A glutamate stands out in the binding site on this Streptomyces anti-sigma factor antagonist, offering a nanobody both its side chain and its backbone for hydrogen bonding. It lies on a helix beside a methionine, and a nearby strand and loops complete the surface. All structures and binding outcomes described here were predicted by computation, and none was measured.

Target sequence: MPVERLVITPAVVERDAVLALAGELDLGGEAVLARAVSEMLDAGYRRVVLDCAGISFCDSRGFNALLAARQATQDAGAVLALAAVPERLQHLLTLVGAEEIFTTASTVEQARLTLAAADRQSEPT

Starting nanobody: QLQLVESGGGLVQAGGSMRLSCAASRNIKIYVVGWHRQAPGKQRELVAKILYTYPNYADSVKGRFTISRDNTKNTVYLQMNSLKVEDTAVYYCAANMGPDGAYYWGQGTQVTVSS

Computed backbone of the complex, before any changes:
Amino acid sequence: MPVERLVITPAVVERDAVLALAGELDLGGEAVLARAVSEMLDAGYRRVVLDCAGISFCDSRGFNALLAARQATQDAGAVLALAAVPERLQHLLTLVGAEEIFTTASTVEQARLTLAAADRQSEPT
Amino acid sequence: QLQLVESGGGLVQAGGSMRLSCAASRNIKIYVVGWHRQAPGKQRELVAKILYTYPNYADSVKGRFTISRDNTKNTVYLQMNSLKVEDTAVYYCAANMGPDGAYYWGQGTQVTVSS
Repeated sequence: MPVERLVITPAVVERDAVLALAGELDLGGEAVLARAVSEMLDAGYRRVVLDCAGISFCDSRGFNALLAARQATQDAGAVLALAAVPERLQHLLTLVGAEEIFTTASTVEQARLTLAAADRQSEPT
Repeated sequence: QLQLVESGGGLVQAGGSMRLSCAASRNIKIYVVGWHRQAPGKQRELVAKILYTYPNYADSVKGRFTISRDNTKNTVYLQMNSLKVEDTAVYYCAANMGPDGAYYWGQGTQVTVSS
């Protein structure tokens, strides 16, 4: 029986896939996160919010999992935001110069509003 | 076209249990499938929904109701335990594929919880 440190609780809210992450985001969590993101994209969701409030630990492998999730959403023509990023994870993002790479917001609702606005303006003509 | 047929409703005493079934006419693997209910004089409300193996519940039923699916039978179930009189309603199965997909509804099944 594998013991998984990261637990993901997905939900669909209107047009958004919201993935609540809880526990340790490290190498053991990469496959779990990738699967959850892929499933939402396959089901037709193109606005993905990672709710980070429950992340208790993130190392460099966990950061790479976030990068892979961003790349997967981008490859599918979708958008991704991180919500409620804990202070230590925010410091890691700042340290590695990744705050410009990720859309972040203080709450899930704010992240959803940000992604909705970006989606609406993607092709102005 | 997707057809949904509910079954399993009826009369049950408070504190009792009941299982509803929603049988789909075709594969529903990538559909969000859910149960909604409408009590007399009230608006229809979401009770529970499931996408893949990921359930979500209304606060009023958390811990008492369990939604599940059997993909080999294209069927979604709602196990209702510790039923209360306020759970009395017509229960509807609904399904949609993605946020832009059409919603499909069953005709509903009556659940009546007596004290």

Residues were numbered sequentially along each chain, without an antibody numbering scheme. In the starting nanobody's CDR2, Leu51 rested against the target's Met40 and Ala43. Tyr52 lay against Glu39 and Ala43 and hydrogen-bonded to the Glu39 backbone, while Tyr54 covered Pro10, Glu39 and Met40 and bonded to the glutamate's side chain. In CDR3, Pro99 met the target's Arg15 and Tyr45, and Asp100 formed a salt bridge with Arg15. Each candidate was made from, and compared with, the current lead.

## Candidate 1: I30F and Y52F

Combining I30F in CDR1 with Y52F in CDR2 greatly reduced predicted binding. Ile30 had only grazed the target's Asp42 and Ala43, and the variant could not be placed reliably. Phenylalanine lacks the hydroxyl that probably linked Tyr52 to the target's Glu39 backbone, although added bulk at position 30 may also have mattered.

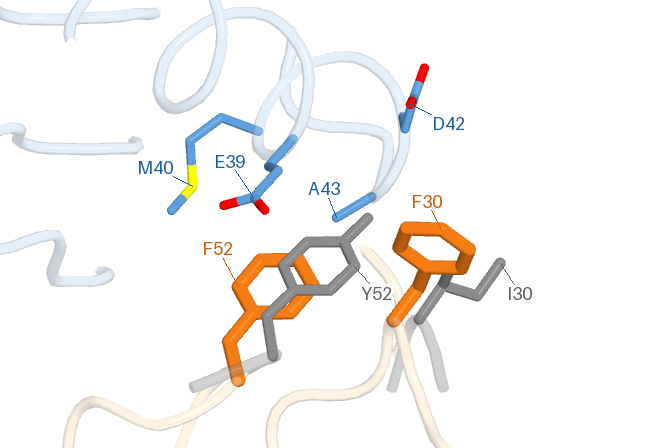
I30F and Y52F near target Glu39, Met40, Asp42 and Ala43, with old side chains in gray, new ones in orange and target residues in blue. The close-ups each come from a single predicted structure, whose polar contacts are dashed; the text counts only contacts that most of the models share.

## Candidate 2: N56I

With N56I in CDR2, predicted affinity fell sharply. Asn56 had made no consistent contact with the target, yet its replacement left the binding mode uncertain. The contacts did not explain this; isoleucine, which branches close to the backbone, may have disturbed the local conformation.

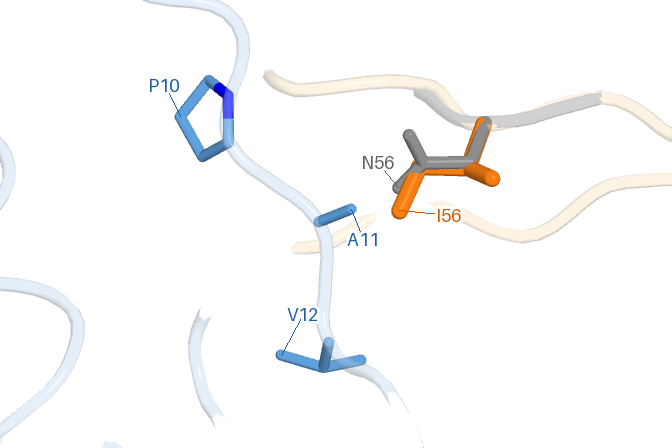
N56I superimposed on the earlier pose, near target Pro10, Ala11 and Val12.

## Candidate 3: Y52R and Y54W

The CDR2 substitutions Y52R and Y54W were computed to be highly unfavorable together. Both tyrosines had hydrogen-bonded to the target's Glu39, and no convincing complex emerged without them. Arginine might seem suited to a glutamate, but any attraction was apparently insufficient in this pairing.

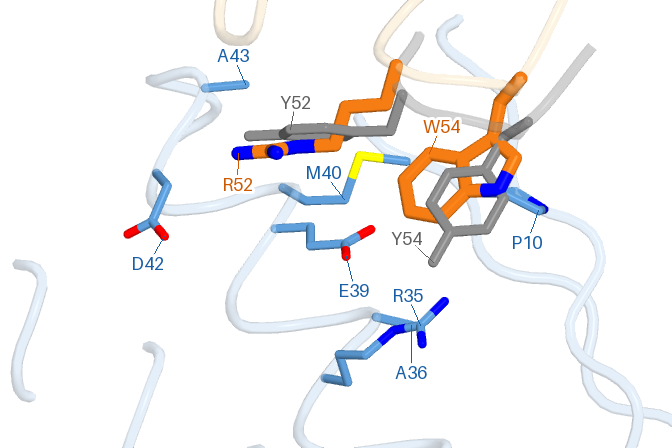
Y52R and Y54W beside target Pro10, Glu39, Met40 and Ala43.

## Candidate 4: G98A

G98A in CDR3 caused a large fall in predicted affinity. Gly98 had lightly brushed the target's Ala43 and Tyr45, whereas the alanine variant had no dependable placement. There may have been no room for a methyl group, or the loop may have needed backbone angles that glycine adopts most easily.

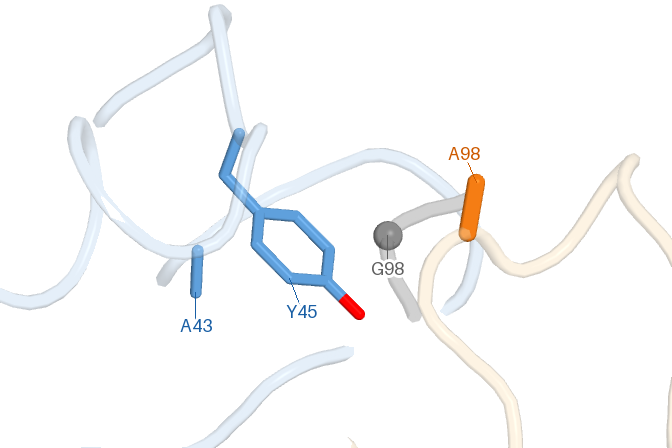
G98A overlaid on the earlier pose, beside target Ala43 and Tyr45.

## Candidate 5: Y54L and D100Q

Predicted binding was much reduced by Y54L in CDR2 with D100Q in CDR3. Leucine could not reproduce the hydrogen bond to the target's Glu39, and neutral glutamine could not form a salt bridge with its Arg15. Either loss could explain why the complex was poorly defined.

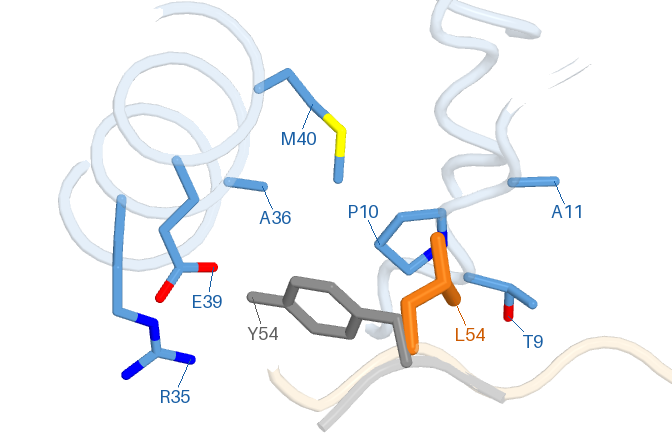
Y54L laid onto the earlier pose, near target Pro10, Glu39 and Met40.

## Candidate 6: L51F and P99D

L51F in CDR2, paired with P99D in CDR3, was computed to be strongly unfavorable, and the nanobody's position became uncertain. Phenylalanine may have crowded the target's Met40 and Ala43, where leucine had fitted. Aspartate meanwhile removed the rigid proline ring that had lain against Arg15 and Tyr45. These effects could not be separated.

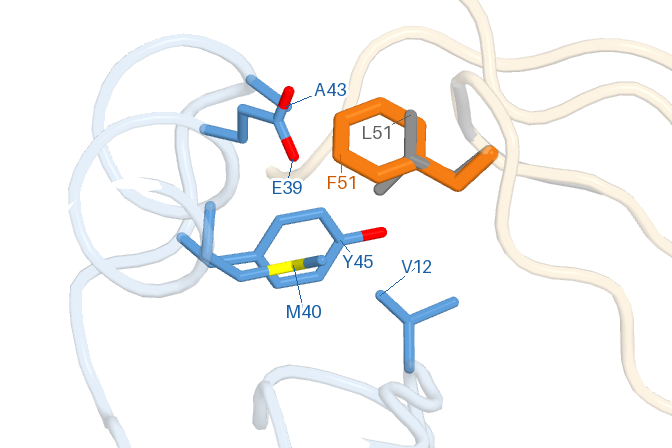
L51F superimposed on the earlier pose, among target Val12, Met40, Ala43 and Tyr45.

## Candidate 7: I30K

With I30K in CDR1, predicted affinity rose. Where isoleucine had scarcely reached the target's Asp42 and Ala43, lysine lay against Asp42. Its length and positive charge plausibly suited this acidic part of the helix, although no salt bridge was identified. This candidate became the current lead.

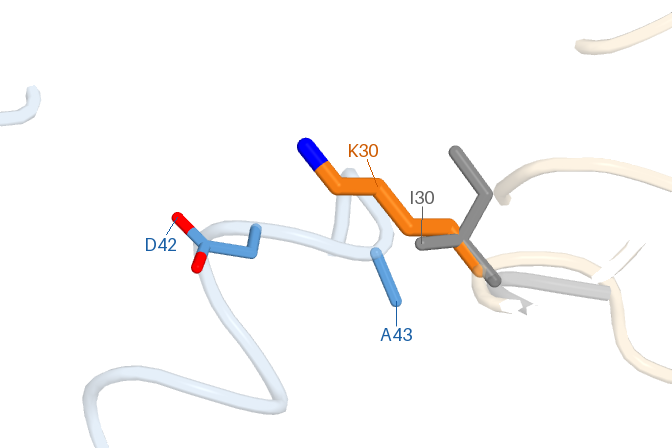
I30K beside target Asp42 and Ala43.

## Candidate 8: L51I and Y52V

Introducing L51I and Y52V into CDR2 reduced predicted binding severely. The original pair had covered the target helix around Met40 and Ala43, and no reliable arrangement replaced theirs. Valine lacks the reach and hydroxyl of tyrosine, while isoleucine may have fitted less well than leucine despite being equal in size.

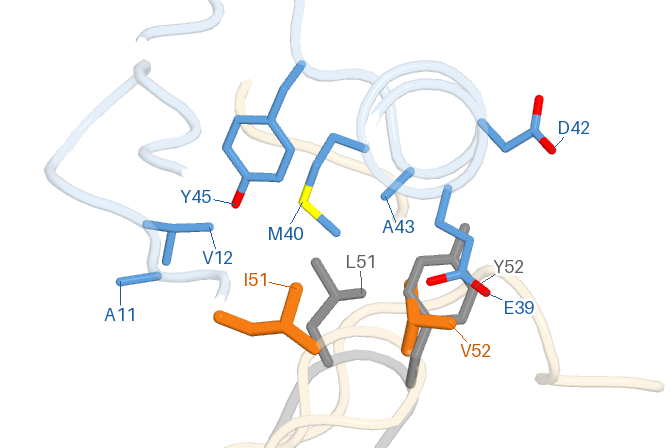
L51I and Y52V near target Glu39, Met40, Ala43 and Tyr45.

## Candidate 9: V32L

V32L in CDR1 was computed to be favorable and joined Lys30 in the current lead. Both valine and leucine made only marginal contact with the target's Val12 and Tyr45, so the contacts offered no clear explanation. The longer aliphatic chain may have filled the space more fully.

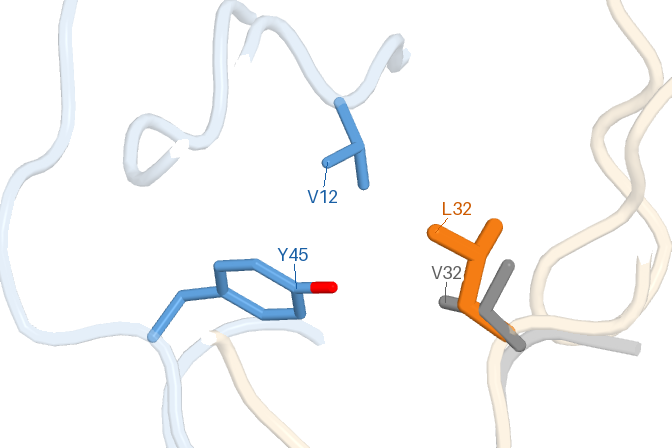
V32L beside target Val12 and Tyr45.

## Candidate 10: K49M

Predicted affinity fell steeply with K49M in CDR2. Lys49 had hydrogen-bonded to the backbone of the target's Val12, whereas methionine, which has no side-chain donor, merely brushed that residue. The nanobody's Leu51 also lost its packing against Ala43 and Tyr45, suggesting that the lysine helped seat the neighboring loop.

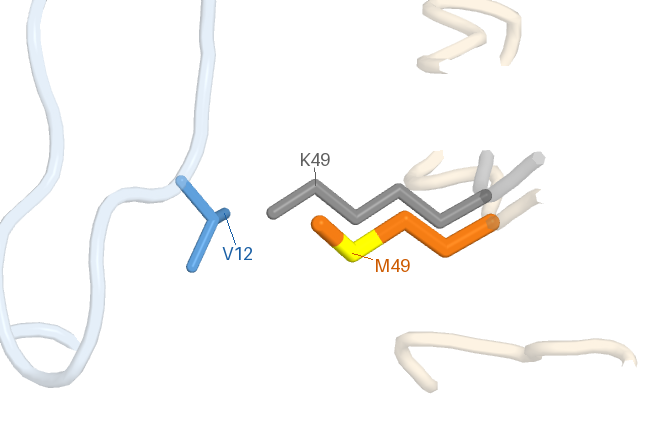
K49M next to target Val12.

## Candidate 11: L32Y and N96T

Together, L32Y in CDR1 and N96T in CDR3 greatly reduced predicted binding. Tyr32 engaged the target's Val12 more fully than leucine had, while position 96 still made no persistent contact. Elsewhere in the nanobody, Lys49 lost its bond to Val12, Leu51 its contact with Tyr45, and Tyr52 its contact with Met40. The larger ring may have displaced CDR2, although N96T could have contributed.

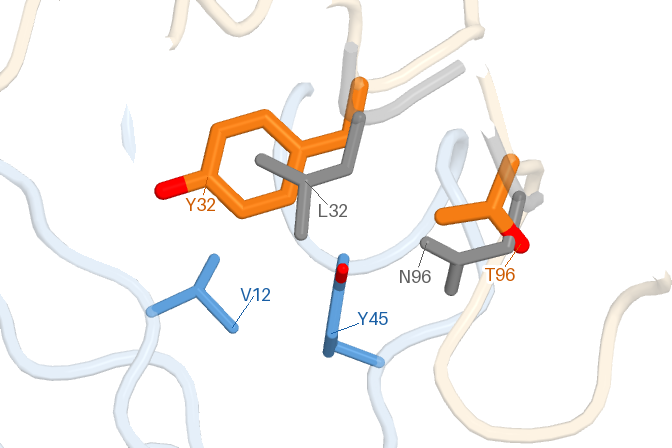
L32Y and N96T with target Val12 and Tyr45.

## Candidate 12: L32T

L32T in CDR1 lowered predicted affinity. Threonine kept a faint contact with the target's Tyr45 but no longer reached Val12. A short, polar side chain probably suited this nonpolar patch less well, consistent with the preference for leucine over valine.

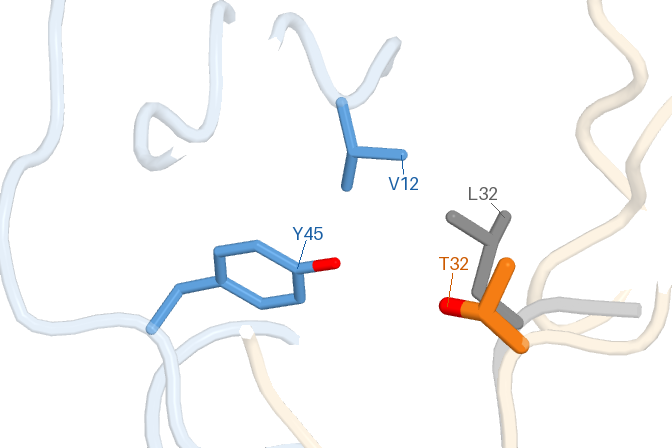
L32T near target Val12 and Tyr45.

## Candidate 13: L32K and L51D

The combination of L32K in CDR1 and L51D in CDR2 was computed to be very unfavorable and gave no trustworthy complex. Leu51 had nestled against the target's Met40, Ala43 and Tyr45, with Leu32 near Val12 and Tyr45. Burying either charge against this largely hydrophobic surface would probably have carried a high desolvation cost.

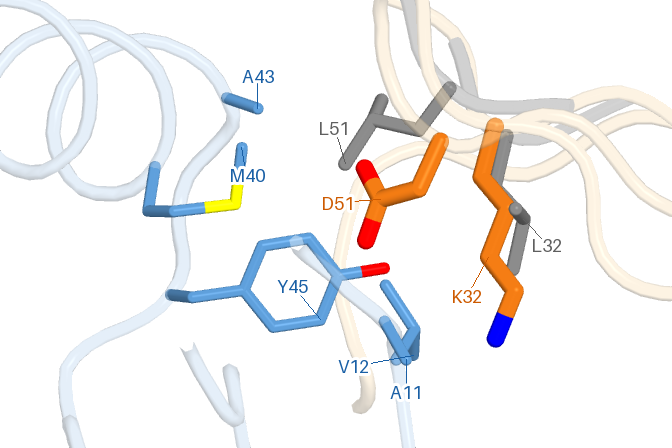
L32K and L51D overlaid on the earlier pose, near target Val12, Met40, Ala43 and Tyr45.

## Candidate 14: L51F and D100N

When L51F in CDR2 accompanied D100N in CDR3, predicted affinity dropped sharply and the binding mode was unresolved. Asp100 had paired with the target's Arg15 but also lay near the like-charged Glu123. Any relief of that repulsion was apparently outweighed by loss of the salt bridge, by the bulk of Phe51, or by both.

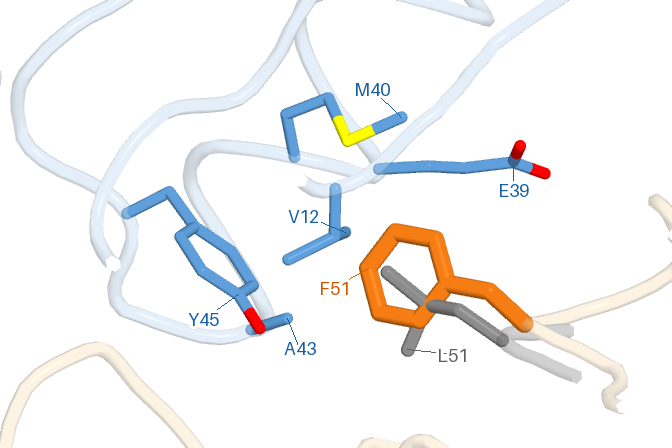
L51F among target Val12, Met40, Ala43 and Tyr45.

## Candidate 15: Y52L

Y52L alone, in CDR2, left predicted binding far weaker. Tyr52 had spanned the target's Glu39, Met40 and Ala43 while bonding to the Glu39 backbone, and the leucine variant could not be positioned with confidence. Hydrophobicity therefore seemed insufficient here, though the roles of ring and hydroxyl remained unseparated.

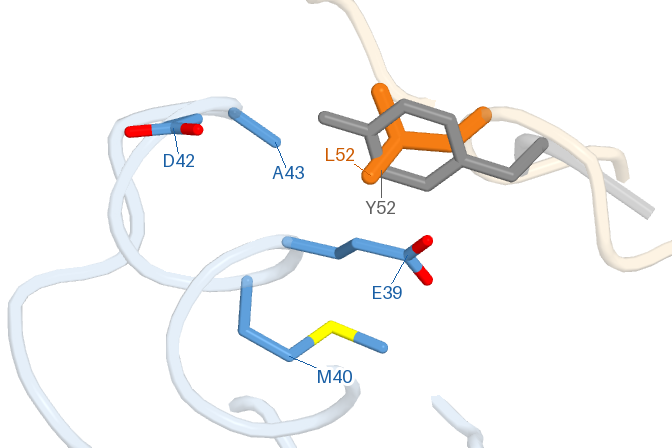
Y52L beside target Glu39, Met40, Asp42 and Ala43.

## Candidate 16: K30N

K30N in CDR1 was computed to be strongly unfavorable. Lys30 had rested on the target's Asp42, and with asparagine no well-defined complex was obtained. The shorter, neutral side chain probably supplied neither the reach nor the electrostatic attraction of lysine.

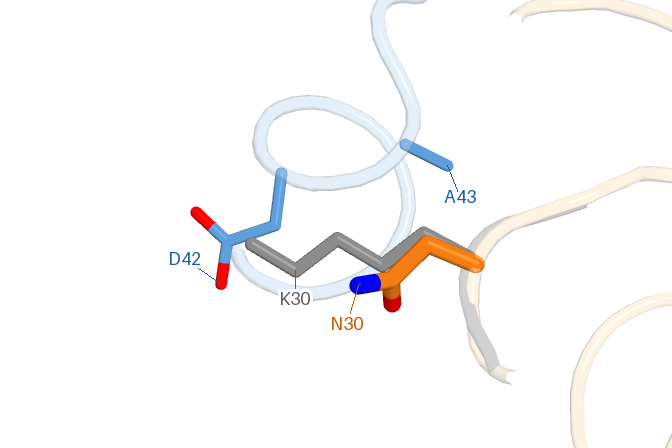
K30N laid onto the earlier pose, near target Asp42 and Ala43.

## Candidate 17: N56M and N96Q

Predicted binding was improved by N56M in CDR2 with N96Q in CDR3, and both entered the current lead. Met56 settled against the target's Ala11 and Val12, which asparagine had only skimmed, although the nanobody's Leu51 lost its packing with Tyr45. Position 96 made no stable contact before or after. Flexible, unbranched methionine may have fitted where isoleucine had not, but its contribution was not isolated from that of Gln96.

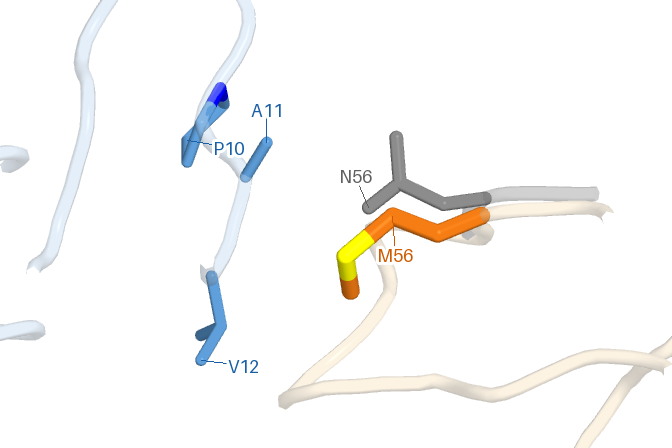
N56M beside target Pro10, Ala11 and Val12.

## Candidate 18: K30F and P99E

With K30F in CDR1 and P99E in CDR3, predicted affinity fell greatly, and the nanobody had no reliable orientation. Phenylalanine removed the positive charge beside the target's Asp42, while glutamate replaced the proline that had met Arg15 and Tyr45. As with P99D, an acid near Arg15 did not rescue the pair, though neither acid was tested alone.

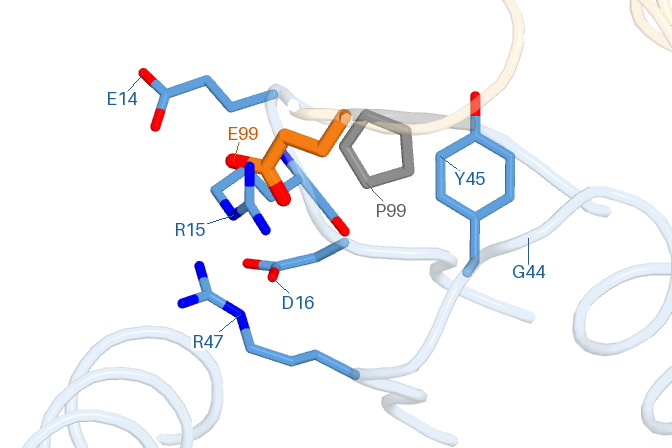
P99E superimposed on the earlier pose, near target Glu14, Arg15, Asp16 and Tyr45.

## The resulting design and the target's preferences

Candidate 17 was the best design overall. It carried I30K, V32L, N56M and N96Q, its interface was modelled with confidence, and its predicted binding was far better than that of the starting nanobody.

Final sequence: QLQLVESGGGLVQAGGSMRLSCAASRNIKKYLVGWHRQAPGKQRELVAKILYTYPMYADSVKGRFTISRDNTKNTVYLQMNSLKVEDTAVYYCAAQMGPDGAYYWGQGTQVTVSS

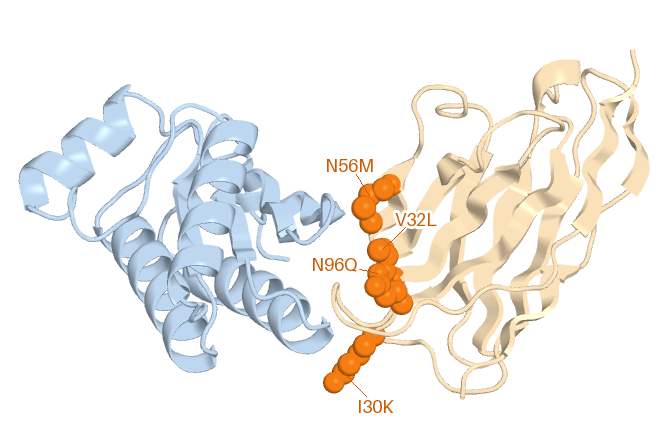
The final complex, with the target in pale blue, the nanobody in pale orange and the side chains that differ from the start as orange spheres.

The predictions favored an interface centered on CDR2, with tyrosines at positions 52 and 54 covering the target helix and hydrogen-bonding to the backbone and side chain of Glu39. Beside them, Leu51 supplied an aliphatic contact with the target's Met40, and Lys49 a hydrogen-bond donor for the Val12 backbone. Around this core, the preferred nanobody placed a long, positive side chain at position 30 against Asp42, a medium-sized aliphatic one at 32 against Val12, and a flexible methionine at 56 over Ala11 and Val12, the last tested only alongside Gln96. In CDR3, it kept Gly98, whose backbone hydrogen-bonded to that of the target's Ala43 in the final model, Pro99 against Arg15 and Tyr45, and the negative charge of Asp100 opposite Arg15.

Single substitutions argued against leucine at 52, methionine at 49, isoleucine at 56, alanine at 98, and short polar residues at 30 or 32. With less certainty, because the changes came in pairs, the predictions also disfavored aromatic rings at 30, 32 or 51, charges at 32 or 51, replacement of Tyr54, acids at 99 and neutral amides at 100.